# Minibinder designs against a Heimdallarchaeum TrmB-domain protein

The target was the transcription regulator TrmB N-terminal domain-containing protein from Heimdallarchaeum.

Target sequence: MPIDRCFTKLPEVVKQGKRCDIFECLFGMKPIQVRIYFYSLKKPRHIIEIASFINRDRTTALRLTNDLIKKGLIKKTAKKLEKGGIKYSYSGVSEKKAKKMLLETLREMEHALNNFIELNWLKLEEEIEEELNEEIIF

Starting binder: NENELLNQIFDIAPAYQDVVEEYKEILKSGGKNAKERLAALKKEAADLAADIRDAMKRLMESIAQ

All structures, and all judgments of whether a mutation strengthened, weakened or maintained binding, were computed rather than measured.

## 1. F10W, Q17N, L59I

Binder mutations F10W, Q17N and L59I ranked worse than the starting baseline. F10 had nestled among target L10, V14, C20, C25 and M109; tryptophan kept only V14 and C20, suggesting a poorer fit. N17 lost target I3, while I59 still met L106.

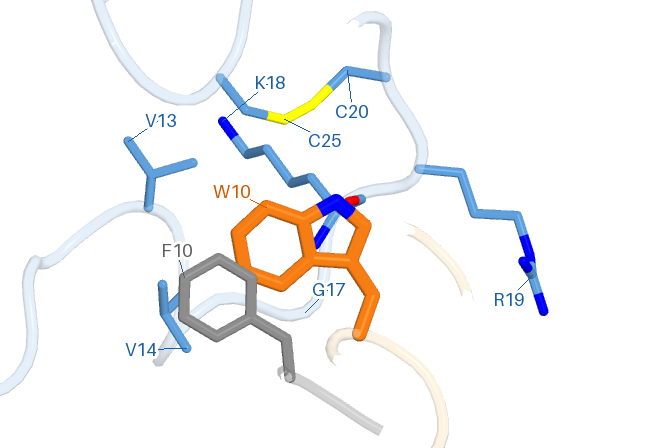
F10W near target V14, C20 and C25, with the old side chain gray, the new one orange and target residues blue. Dashes in these pictures mark polar contacts in a single prediction; the discussion ignores those that don't recur across predictions.

## 2. M60K

M60K increased predicted affinity and became the baseline. This helix 2 position kept target L106 and traded L103 and R107 for a salt bridge with E110. Pairing opposite charges probably outweighed the lost packing.

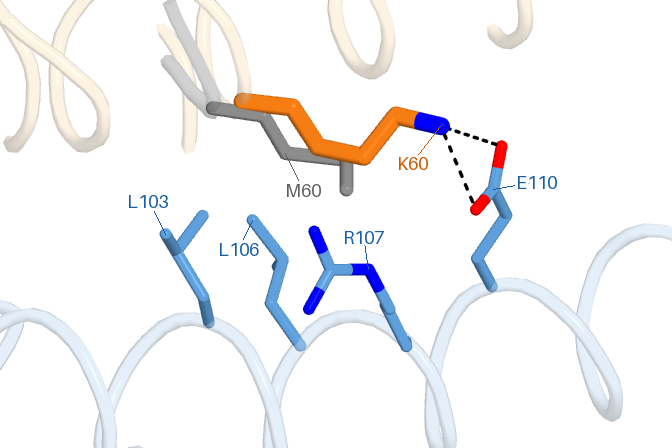
M60K beside target L103, L106, R107 and E110.

## 3. M56L

M56L was disfavored by the calculation. The helix 2 side chain stayed against target E110 but switched from L106 to L113. Branched leucine may have fitted less readily than flexible methionine.

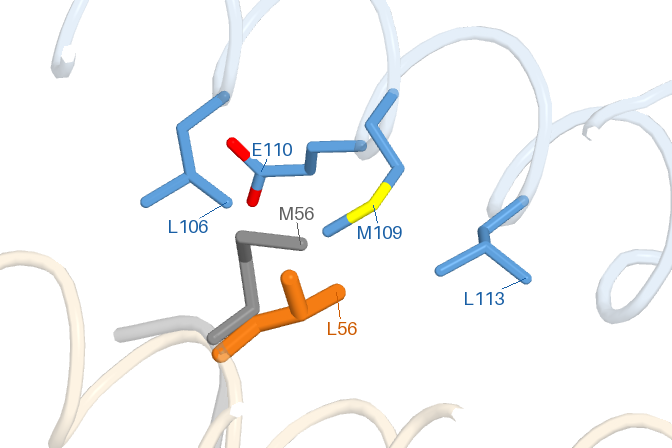
M56L among target L106, M109, E110 and L113.

## 4. A13L

A13L left predicted affinity about unchanged and was not kept. In helix 1, alanine had only grazed target F7 and F116, whereas leucine engaged both, plus L10 and L113. The contacts did not explain why this brought no gain.

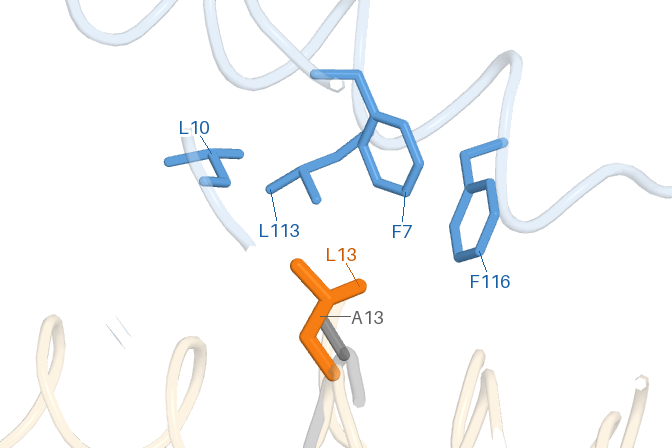
A13L facing target F7, L10, L113 and F116.

## 5. L6F, Y16R, M56L

L6F, Y16R and M56L came out far behind in the prediction. The binder shifted, F6 added target L26, and binder F10 lost target C20 and C25, perhaps displaced by the new ring one turn away. R16 lacked tyrosine's hydrogen bond to the target I117 backbone, while L56 kept methionine's partners.

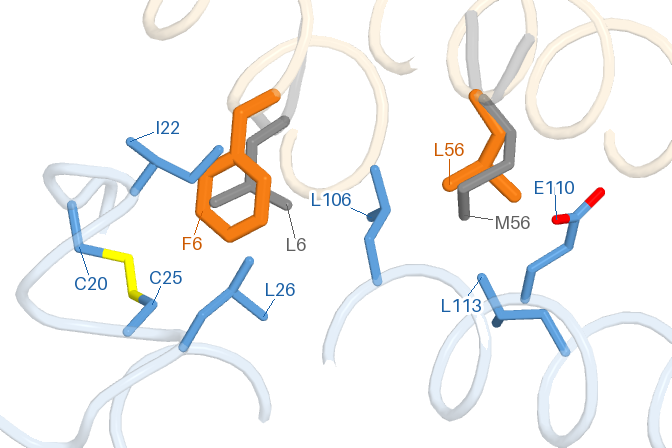
L6F and M56L with target I22, C25, L26, L106 and E110.

## 6. V20R

Predicted affinity decreased with V20R. Valine in helix 1 had rested against target L119, but arginine reached I3 instead. Giving up a compact hydrophobic contact was the likely cost.

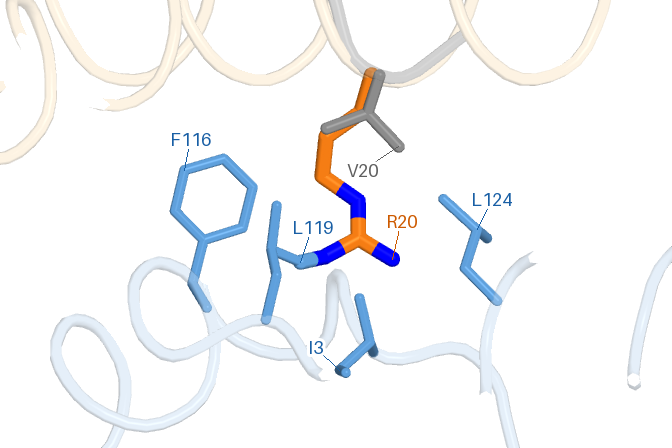
V20R near target I3, F116, L119 and L124.

## 7. I63W

I63W ranked far worse than the baseline. At the end of helix 2, tryptophan kept target I22, K99 and L103 and added L102 and L106, while binder K60 lost L106. The bulky ring plausibly crowded the site despite touching more of it.

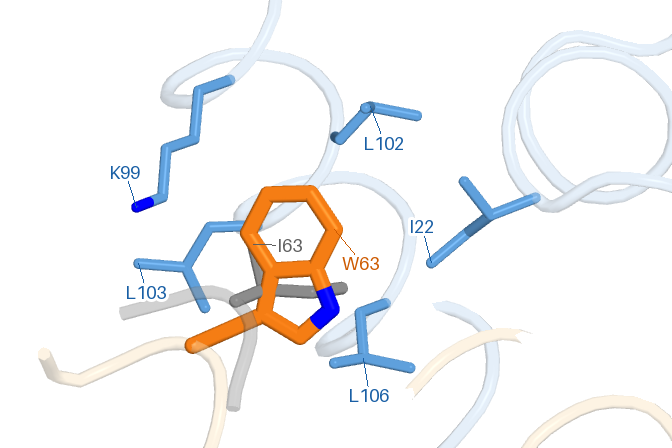
I63W among target I22, K99, L102, L103 and L106.

## 8. P14R, K24R, M56L

The calculation favored P14R, K24R and M56L, and all three entered the baseline. R14 reached target V14, where proline had made no steady contact. Nearby, binder A13 also gained V14, and Q17 hydrogen-bonded to the target P11 backbone. Removing proline may have regularized helix 1.

R24 kept target L124 but lost I128, and L56 exchanged target L106 for L113. Since M56L alone had ranked worse, the gain probably involved one or both arginines.

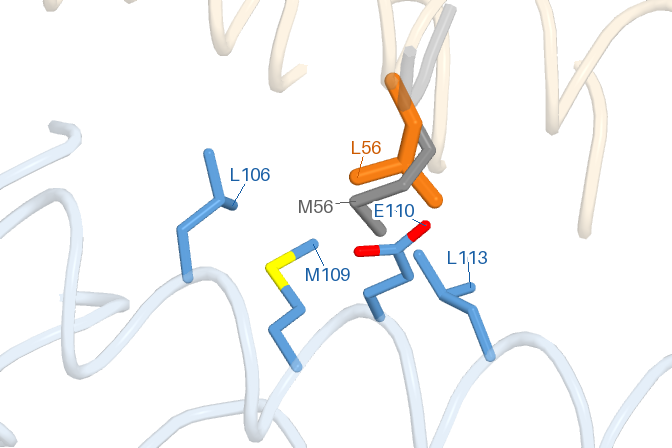
M56L beside target L106, M109, E110 and L113.

## 9. L6F, V20R, K57R

The design with L6F, V20R and K57R came out behind in the prediction. F6 traded target C20 for L26, and binder F10 again lost target C20 and C25, supporting the idea that the two rings competed. R20 left target L119 for W121. Position 57 had no steady target contact with either side chain.

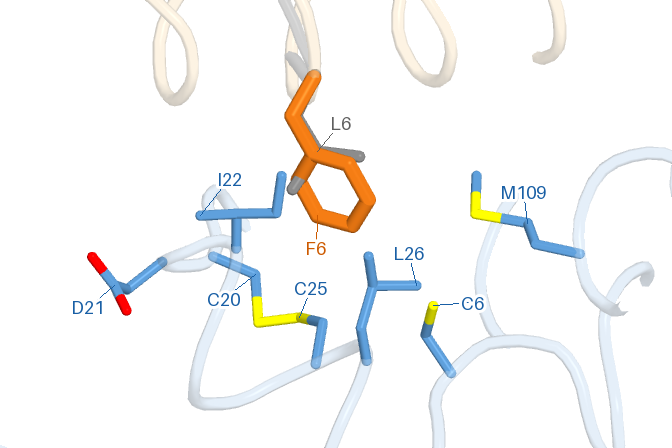
L6F near target C20, I22, C25, L26 and M109.

## 10. N7Q, R14M, L27G

N7Q, R14M and L27G together decreased predicted affinity. Q7 kept the hydrogen bond to the target C20 backbone but lost R19, while M14 added target P11 and K15. Glycine surrendered most of leucine's packing against target E125 and I128, and may also have loosened helix 1.

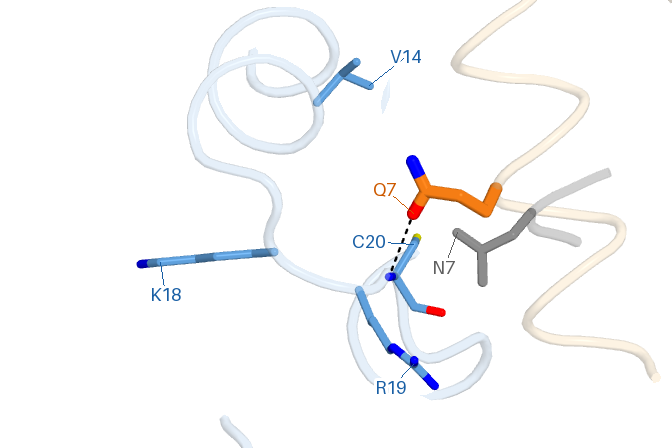
N7Q beside target V14, K18, R19 and C20.

## 11. F10Y, A13F, K42I

F10Y, A13F and K42I were strongly disfavored by the calculation. Y10 lost target C6 and V13, F13 moved from target V14 toward L10 and L113, and the binder shifted, possibly to accommodate the extra bulk. In helix 2, I42 gained target L124 and I128 but could not form lysine's salt bridge with E125.

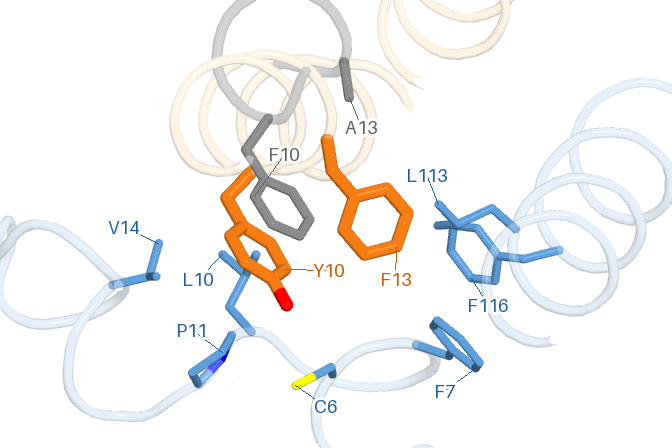
F10Y and A13F with target C6, L10, P11, V14, L113 and F116.

## 12. N3Q, L6M, Q17H

With N3Q, L6M and Q17H, the design ranked worse. Q3 lost the hydrogen bond to target D21 and gained one to the C20 backbone, while binder N7 lost its own bond there. M6 swapped target C20 for L26, and H17 left target P11 and F116 for K15. The binder shifted, perhaps reflecting the rearranged hydrogen bonds at the start of helix 1.

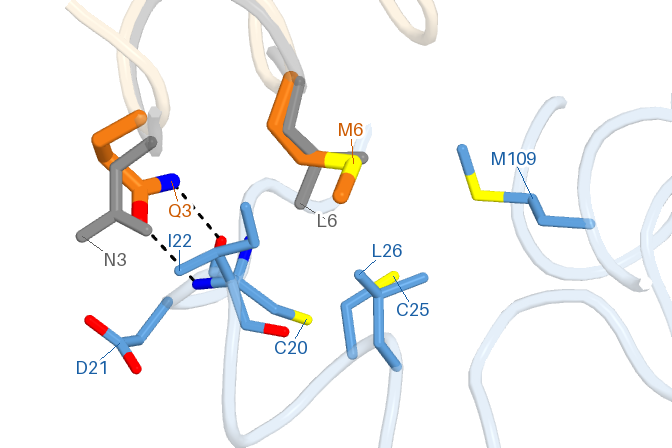
L6M and N3Q near target C20, D21, I22 and L26.

## 13. Y16R, R53M, K60M

Y16R, R53M and K60M came out ahead in the prediction and formed the new baseline. R16 lost target F116 but, unlike in design 5, retained the I117 backbone hydrogen bond. M53 met target I117 as arginine had, perhaps suiting that hydrophobic neighbor better.

Restored M60 kept target L106 without the E110 salt bridge. Elsewhere, binder R24 gained target I128, and K28 formed a salt bridge with target E131. No single mutation could be credited.

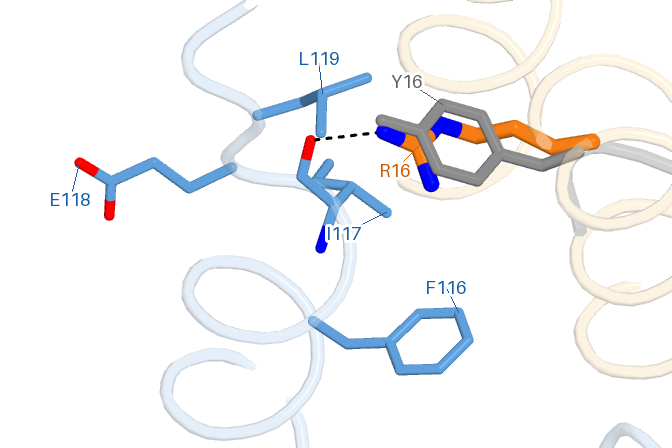
Y16R beside target F116, I117, E118 and L119.

## 14. L6M, R24V, I63L

Predicted affinity decreased sharply with L6M, R24V and I63L. M6 gave up target C25 and M109 for L26, and L63 exchanged target K99 for L106. V24 kept arginine's partners, but the salt bridge between binder K28 and target E131 disappeared. Losses at both ends of the interface may have added up.

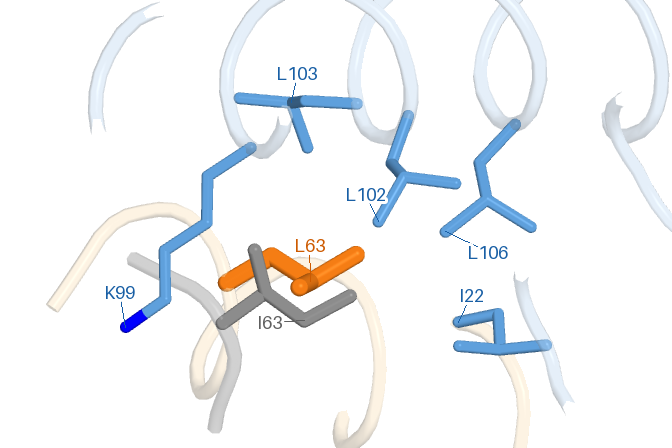
I63L among target I22, K99, L102, L103 and L106.

## 15. A13L, R24K, M53R

The combination of A13L, R24K and M53R ranked far worse. L13 lost target V14 and only brushed L10 and L113. K24 lost target I128, and R53 replaced contact with target I117 by a hydrogen bond to N114. Binder L6, I9 and F10 also shed contacts, suggesting broadly weaker hydrophobic packing.

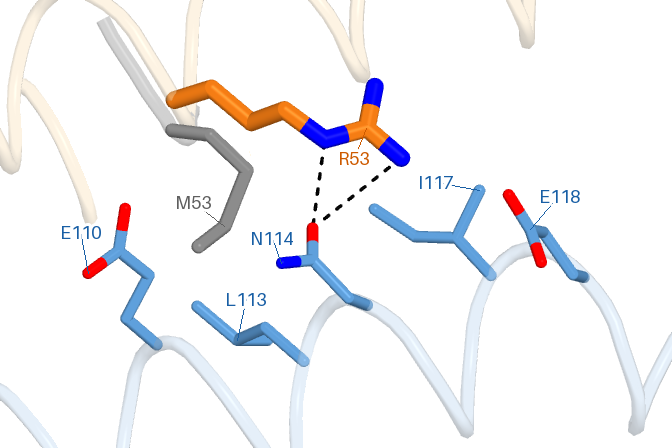
M53R near target L113, N114, I117 and E118.

## 16. D11E, L56S, L59H

The calculation strongly disfavored D11E, L56S and L59H. The binder could not be placed reliably, so its new contacts were unknown. In the baseline, D11 formed a salt bridge with target R19, L56 lay against target E110, and L59 met target I22 and L106. Replacing both leucines with polar residues may have undermined the hydrophobic face of helix 2.

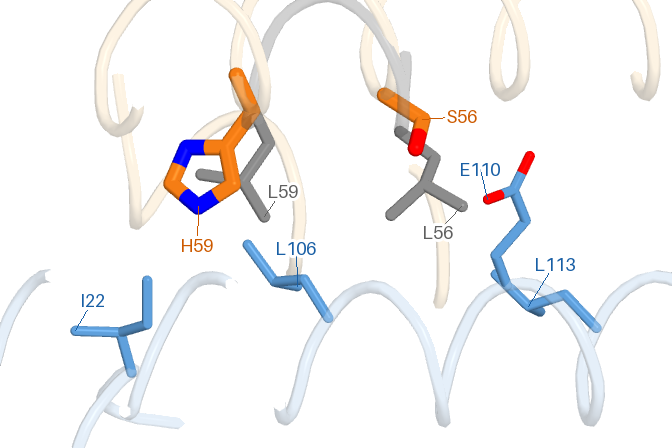
L59H and L56S overlaid on the baseline pose, with target I22, L106, E110 and L113.

## Final design

Design 13 was the best overall and ranked far better than the start. Its net mutations were P14R, Y16R, K24R, R53M and M56L, and its interface was predicted with confidence.

Final binder: NENELLNQIFDIARARQDVVEEYREILKSGGKNAKERLAALKKEAADLAADIMDALKRLMESIAQ

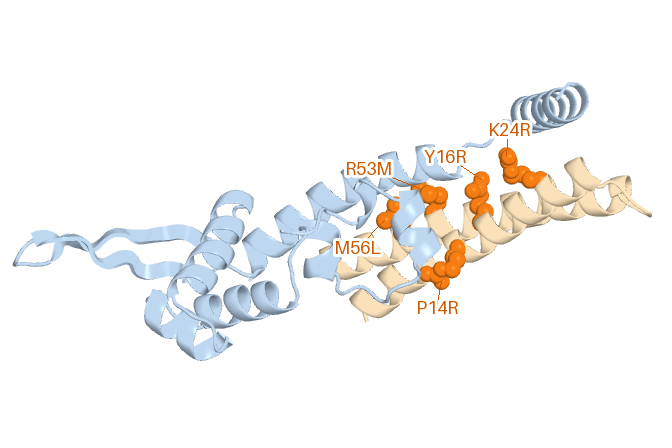
The final complex, with the target pale blue, the binder pale orange and side chains differing from the start as orange spheres.

## What the predictions favored

The predictions favored two helices with a closely fitted hydrophobic face. On helix 1, L6 and F10 covered the target patch around I22, C25 and M109, V20 met target L119, and Y23 and L27 lay along the target helix from W121 to I128. On helix 2, medium-sized nonpolar side chains served: M53 against target I117, and L59, M60 and I63 against target L102, L103 and L106. Lysine also suited position 60, pairing with target E110.

Polar contacts bordered this face. Binder N3 and N7 hydrogen-bonded to the target's C20–I22 segment, and R14 and R16 to the target backbone at V14 and I117. Binder D11 and K28 paired with target R19 and E131.

The clearest things to avoid were tryptophan at binder position 63 and arginine at 20, each disfavored alone. Larger rings at 10, phenylalanine or methionine at 6, glycine at 27, and polar residues at 56 and 59 ranked worse too, but were tested only alongside other mutations. Overall, the predictions favored preserving the existing fit over adding bulk to reach more of the target.